Designing a minibinder against DksA

The target was the RNA polymerase-binding transcription factor DksA from Planctomycetota, possibly a single domain of it.

Target sequence: MQDLSAIRQRLQHDLREQIQRVENFENRLRQPGDEDWEEQATQRSNDEVLQSLSVQAHEEIEQIRRAISRIDEGSYGRCARCDKPISQARLELMPYTTTCVDCA

Starting binder sequence: SEKKKTAKKKKEVEKKIKERIKEFEKDIKDGKVKSYKDVMKFVKKLFNLYKHLPLEPMKYLILIVKKYPGTEAGYLLKQFLFDLYEAIN

Computed backbone of the complex, before any changes:
Amino acid sequence: MQDLSAIRQRLQHDLREQIQRVENFENRLRQPGDEDWEEQATQRSNDEVLQSLSVQAHEEIEQIRRAISRIDEGSYGRCARCDKPISQARLELMPYTTTCVDCA
Amino acid sequence: SEKKKTAKKKKEVEKKIKERIKEFEKDIKDGKVKSYKDVMKFVKKLFNLYKHLPLEPMKYLILIVKKYPGTEAGYLLKQFLFDLYEAIN
């Protein structure tokens, strides 16, 4: 049986870290680009990487929030797709996963 | 010509990238990618092809993350990408 209070504290820390990451990424995306028009194509390619990472970080936030909610509801550690227990090794690596390996 | 030699060299690099990606995808499907060590074996092979151009291998890694969401491989690679981007920017 996992210590849900300690896991919840860890998830809240992870959530704050990811929120800060998203804010940093979005602030970079809002900055005016280089005023040199010839460099804007290169800047657009770099912004594409940053935008993709921002999307991924937003998805992390959603997963963490969902995992915290599942702790509060009493369903943490069960697969949201098939309701089987998620393995201990998988939860130790990915504490906010909501799917077992078979449903991933 | 120089265009022909450059195009041949680029095609050779792209072939090596595709081969390394196929190897990694097979390892993901076989359940062999379960730790950061497993991910870093692949990342090192890929970065050897792009030693001084970190944004190019990042684009390939992002595609893998998008293709294998919810797996240990996708999760670990995503964490590596966050760390790498923040380290170089």

All structures and binding effects described here came from prediction, and none was measured.

The first design changed Y85F in helix 4 of the binder and scored about level with the starting sequence, which remained the parent sequence. Tyrosine had rested against the target's F25, V49, L50 and L53. Phenylalanine lost F25 but kept the aliphatic side chains, suggesting that this greasy patch had little need of the hydroxyl.

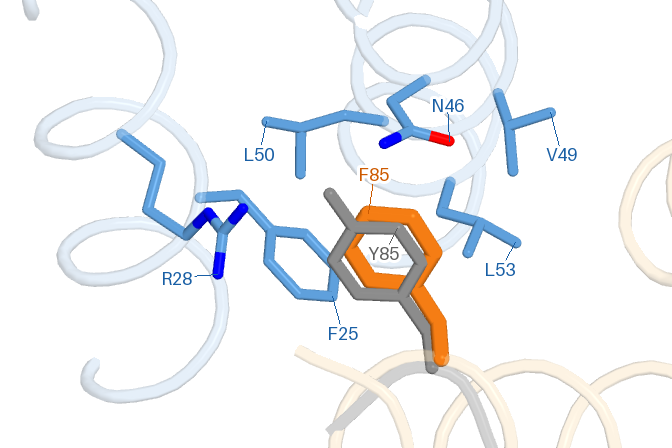
Y85F near the target's F25, V49, L50 and L53, with the old side chain gray, the new one orange and target residues blue. These views use one predicted model apiece and draw its polar contacts as dashes; the description keeps to bonds found in a majority of the models.

K34E, in a binder loop, was computed to be neutral. Lysine and glutamate each only grazed the target's L93, so reversing the charge neither made nor broke an ion pair with the target.

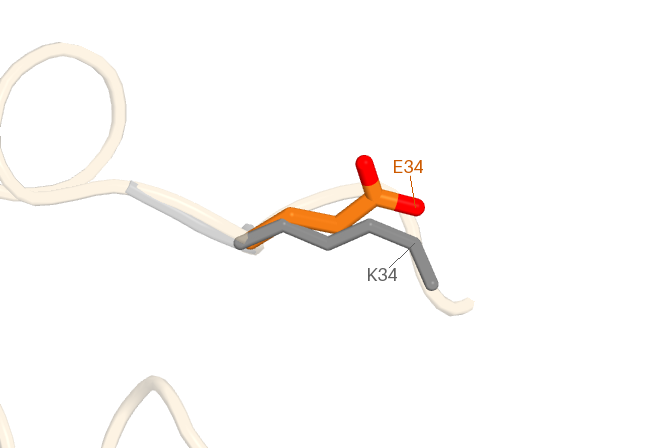
K34E, with no target residue close enough to be drawn.

F82I, in helix 4, scored below the parent sequence. The phenylalanine ring had spanned the target's R21, F25, L53, Q56, A57 and E60, whereas isoleucine reached only R21 and L53. Binder helix 3 also shifted its contacts, with L55 leaving the target's N46, and K59 and I62 leaving V49. A short, branched side chain probably could not fill so broad a site.

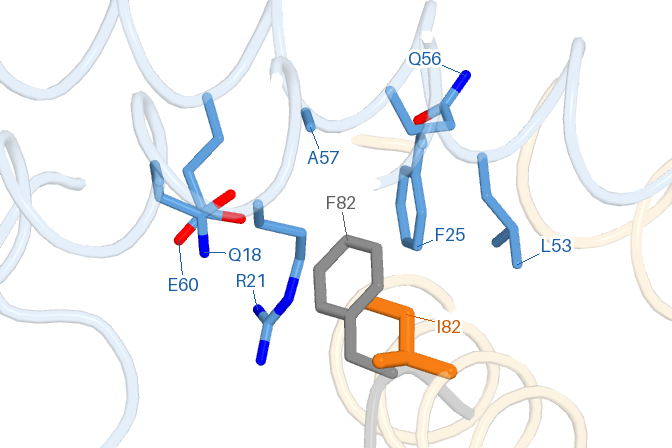
F82I among the target's R21, F25, L53, Q56, A57 and E60.

With F82L, the computed effect was unfavorable. Leucine held on to the target's R21, F25 and L53 but gave up Q56, A57 and E60, and the binder's Y85 slipped off F25. Taken with isoleucine, this suggested that hydrophobicity alone was insufficient and that the reach of the flat ring mattered.

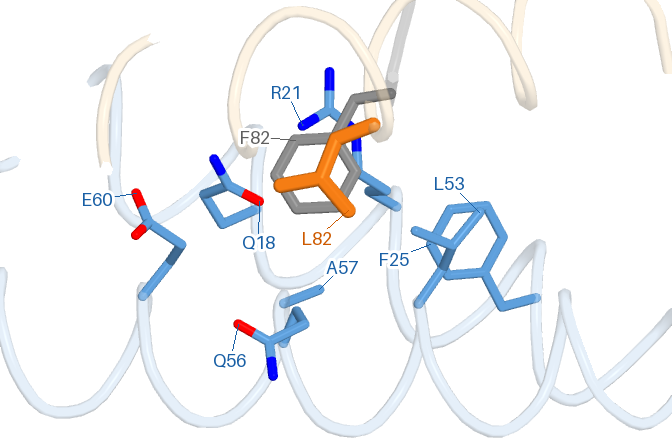
F82L with the target's R21, F25, L53, Q56, A57 and E60.

P69W, in the loop before helix 4, scored far below the parent sequence. Proline had made no lasting contact with the target, and tryptophan merely brushed its Q56, E59 and Q63. Meanwhile the binder's K78 and F82 lost their packing against the target's E60, though some contacts formed elsewhere. Replacing a rigid proline with a bulky ring may have reshaped the loop and unsettled the next helix.

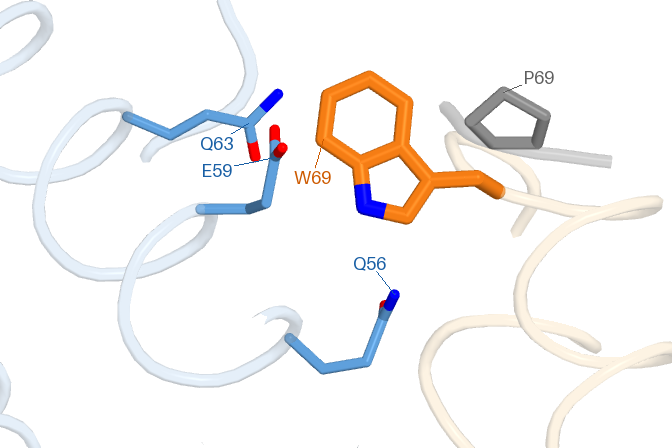
P69W near the target's Q56, E59 and Q63.

A design combining K37E, F47M and Y85F scored about the same as the parent sequence. Positions 37 and 47, in binder helix 2, had no regular contact with the target before or after. F85 covered the target's F25, V49, L50 and L53 just as tyrosine had, so the interface was much as before.

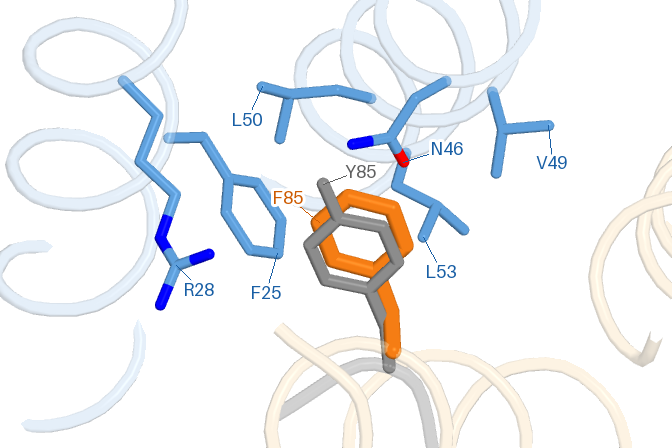
Y85F, from the design with K37E and F47M, beside the target's F25, V49, L50 and L53.

Together, K37E, K44D and Y85F were computed to make little difference. The new acids in helix 2 stayed clear of the target, like the lysines they replaced. F85 kept the hydrophobic contacts of tyrosine and also reached the target's N46, without a discernible benefit to the design.

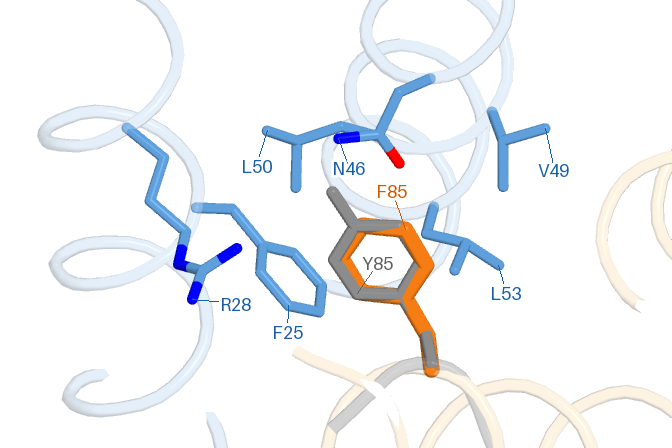
Y85F, from the design with K37E and K44D, beside the target's F25, N46, V49, L50 and L53.

E86N, near the end of helix 4, was computed to be unfavorable. Glutamate had formed a salt bridge with the target's R21, which the shorter, uncharged asparagine hardly reached. The binder's N89 also traded its backbone hydrogen bond to the target's R28 for side-chain contacts. The lost charge pair was the likeliest cost.

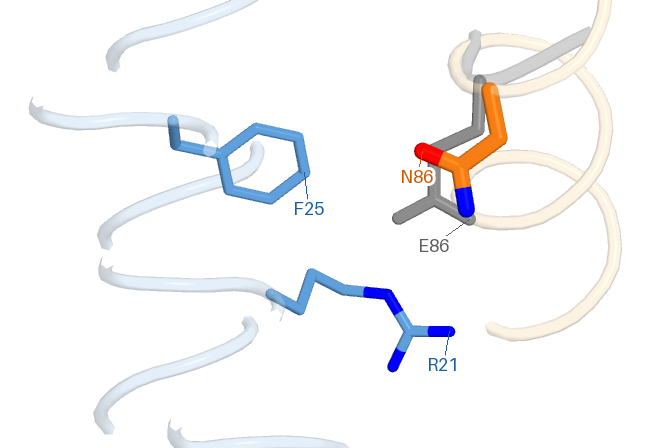
E86N beside the target's R21 and F25.

K34R left the design scoring close to the parent sequence. Arginine kept the positive charge and, like lysine, only skimmed the target's L93. Elsewhere, the binder's N89 exchanged its backbone hydrogen bond to the target's R28 for packing, with no evident consequence.

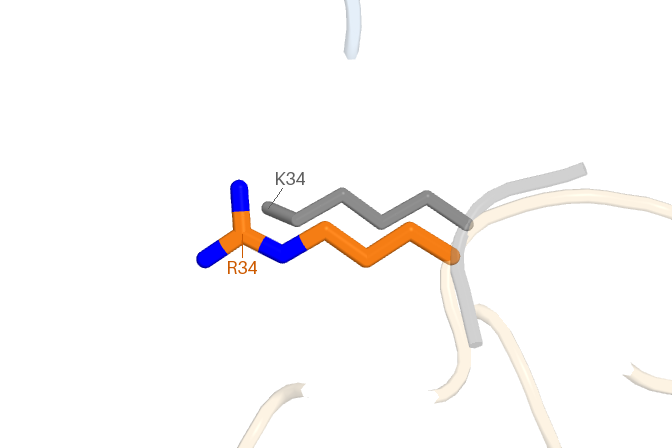
K34R, with no target residue within drawing range.

The helix 4 change L76M was computed to be neutral. Methionine lay against the target's L93 as leucine had, and the neighboring binder residue Y75 also came to touch L93. Either flexible hydrophobic side chain seemed adequate for this nonpolar contact.

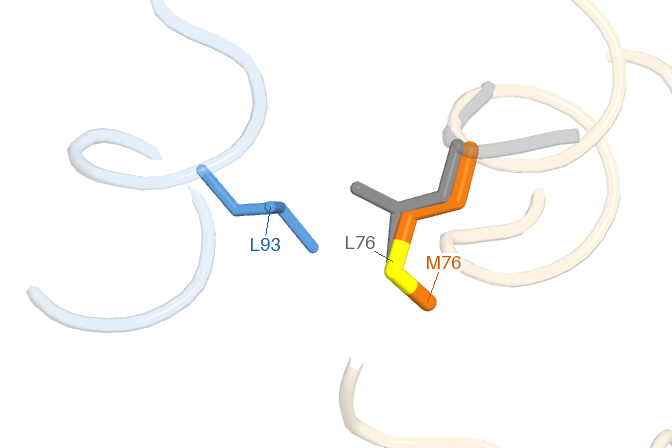
L76M next to the target's L93.

D83A, also in helix 4, scored on a par with the parent sequence. Aspartate had formed a salt bridge with the target's R21, and alanine made no sustained contact. The binder's E86 still paired with that arginine, so the two acids appeared unequal in value: a modelled salt bridge could be dispensable.

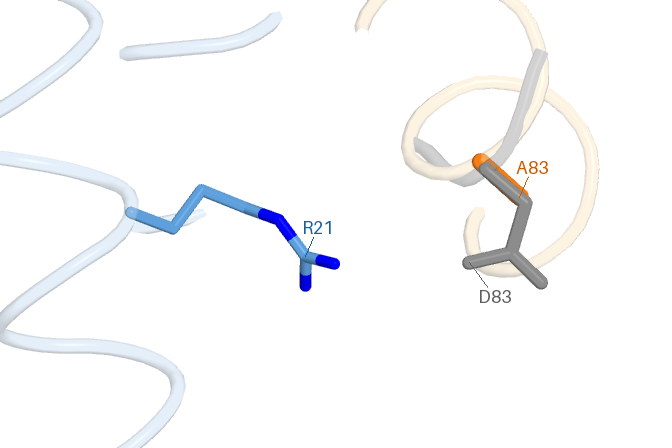
D83A next to the target's R21.

For K59E, in helix 3, the computed effect was unfavorable. Lysine had hydrogen bonded to the target's S45 and leaned on V49. Glutamate kept the V49 contact but lost the hydrogen bond and brought a negative charge close to the target's E48. Repulsion and the missing bond probably both contributed.

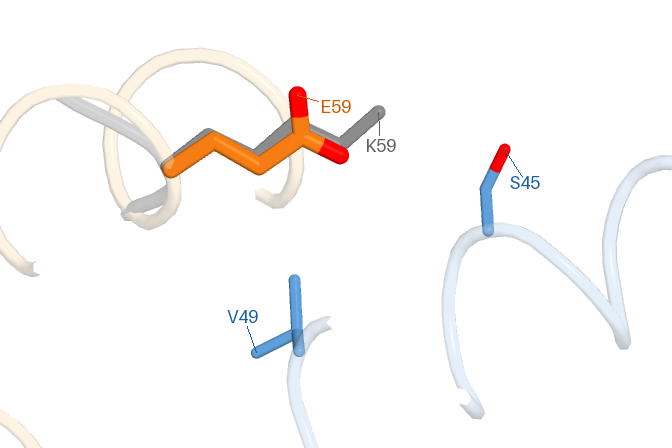
K59E beside the target's S45 and V49.

P54I, in helix 3, scored above the parent sequence and was carried forward as the new parent sequence. Neither proline nor isoleucine made steady contact with the target, but the binder's N89 gained a hydrogen bond to the target's N46. The benefit was presumably indirect. Proline lacks a backbone NH and restricts backbone shape, so replacing it may have let the helix settle differently beside the interface residue L55.

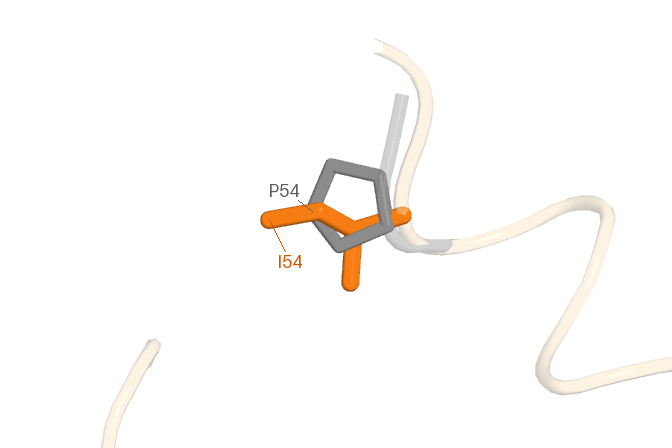
P54I, with no target residue near enough to appear.

T6I, F47M and Y85F together scored below this new parent sequence. Positions 6 and 47, in helices 1 and 2, remained out of contact with the target. In this background Y85 had a hydrogen bond to the target's N46, which phenylalanine could not make, although it kept the packing. The cost could not be assigned to any single change.

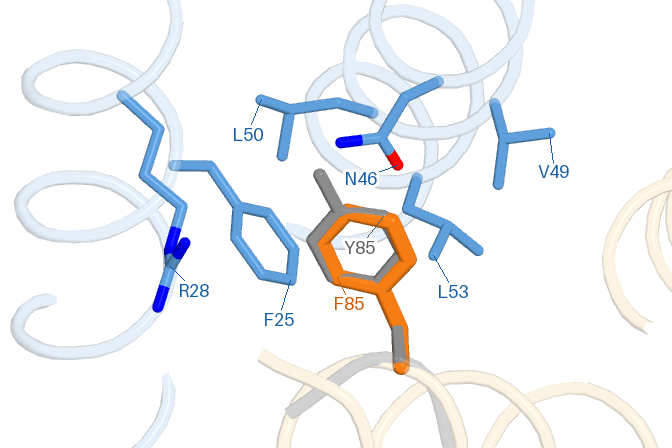
Y85F, from the design with T6I and F47M, near the target's F25, N46, V49, L50 and L53.

The combination of K18E, K26E and Y85F was computed to be favorable, and all three changes joined P54I in the parent sequence. Positions 18 and 26, in helix 1, did not engage the target with either charge. F85 again kept its packing and lost the hydrogen bond to the target's N46, so that loss alone was a poor explanation for the previous result. The binder's N89 gained a hydrogen bond and packing with the target's R28. Reducing the positive charge of a lysine-rich helix may have helped, but no change was tested alone in this background.

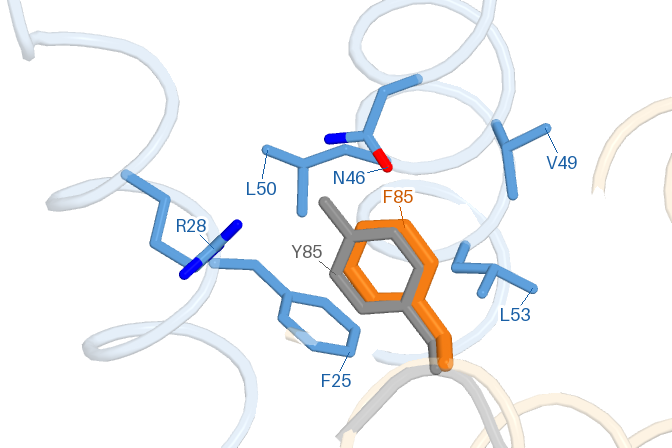
Y85F, from the design with K18E and K26E, near the target's F25, R28, N46, V49, L50 and L53.

Made in the updated parent sequence, K34R was computed to be neutral. Both side chains had only a glancing contact with the target's L93, consistent with a loop position at the fringe of the interface.

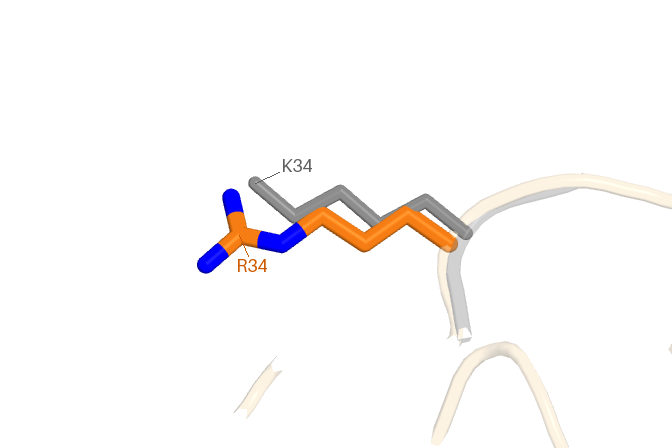
K34R in the updated parent sequence, with no target residue close enough to show.

L55A, in helix 3, scored far below the parent sequence. Leucine had sat against the target's S45 and N46, while alanine scarcely reached these or V49. The binder's F85 and N89 both lost their contacts with N46, and new packing by M58 and L81 evidently did not compensate. The bulk of leucine probably supported a whole cluster of interactions around N46, even though its direct partners were polar.

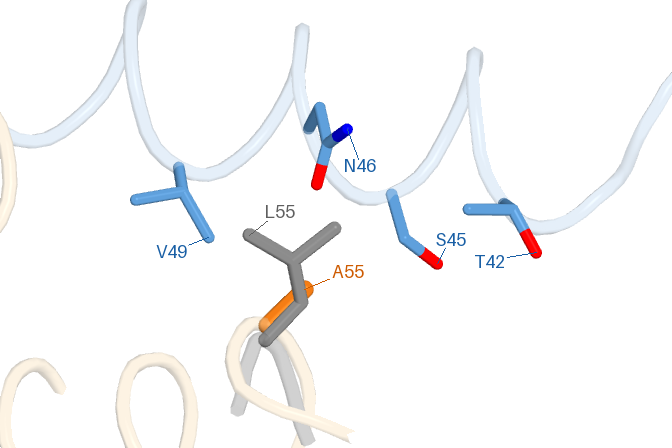
L55A near the target's T42, S45, N46 and V49.

A design with P57H, E72D and F82Y was computed to be unfavorable. Position 57, in helix 3, made no steady target contact with either residue. In helix 4, the shorter D72 kept the salt bridge to the target's R90 and the contact with L93 but lost M94. Y82 hydrogen bonded to the target's E60 and the backbone of A57, yet no longer packed against Q56 or E60. The binder's helix 2 gained contacts, while its K78, E86 and N89 lost their bonds to the target's Q56, R21 and R28, respectively. The new polar contacts apparently did not offset the losses, though the responsible change remained unknown.

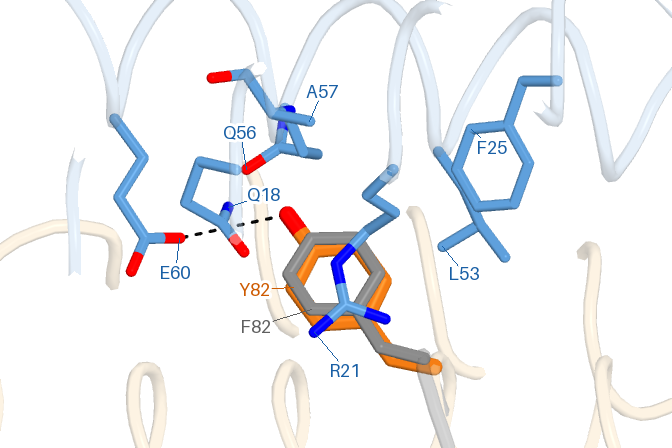
F82Y, from the design with P57H and E72D, among the target's R21, F25, L53, Q56, A57 and E60.

Y75V, L76Y and D83E, all in helix 4, together scored below the parent sequence. Y75 had lain against the target's M94 and Y96, whereas the smaller valine touched L93 and M94 and lost Y96. Y76 kept the L93 contact, and E83 lost the faint contact of aspartate with the target's R21. The binder's E72 also came away from the target's R90 and M94, and K78 lost its hydrogen bond to Q56. Moving bulk from position 75 to 76 may have displaced this end of the helix, but the changes were not separated.

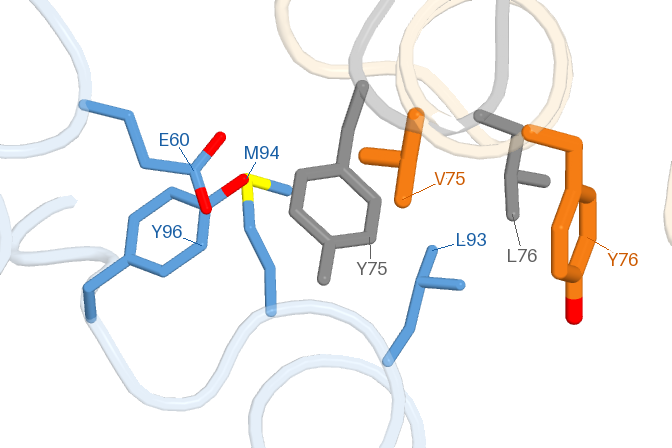
Y75V and L76Y near the target's E60, L93, M94 and Y96.

The best design carried K18E, K26E, P54I and Y85F. It scored far above the starting sequence, and its interface was predicted with confidence.

Final binder sequence: SEKKKTAKKKKEVEKKIEERIKEFEEDIKDGKVKSYKDVMKFVKKLFNLYKHLILEPMKYLILIVKKYPGTEAGYLLKQFLFDLFEAIN

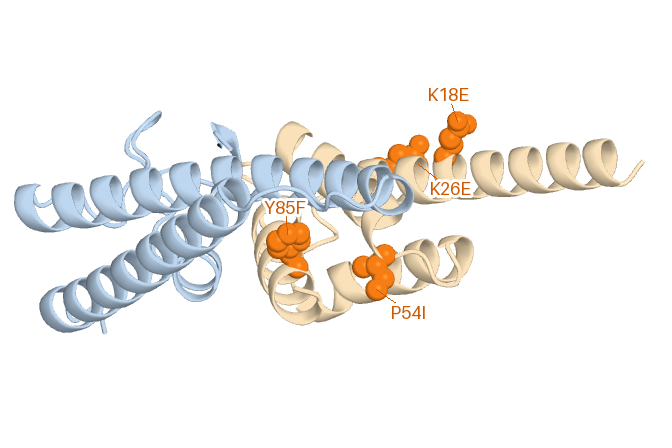
The final complex, with the target pale blue, the binder pale orange and the side chains that differ from the start as orange spheres.

For this target, the predictions favored a binder whose helices 3 and 4 covered the patch around the target's F25, V49, L50 and L53. They preferred phenylalanine at binder position 82, accepted either phenylalanine or tyrosine at 85, and strongly favored leucine over alanine at 55, beside the target's S45 and N46. The binder's I62 completed this surface, although it was never varied. At the target's L93, M94 and Y96, the best model used the binder's Y75 and L76, and methionine had also been tolerated at 76.

Around that core, the predictions favored complementary charges: binder K59 near the target's S45 and E48, and binder E86 against the target's R21. The best model also paired binder E72 with the target's R90, K78 with E60, and N89 with R28 and N46, though none of these was tested by a lone change. Positions 34 and 83 looked tolerant. Away from the contact surface, the predictions favored isoleucine over proline at 54, and glutamates at 18 and 26 in combination with F85. They argued against aliphatic replacements at 82, a small side chain at 55, an acid at 59, loss of the acid at 86 and tryptophan in place of the loop proline at 69.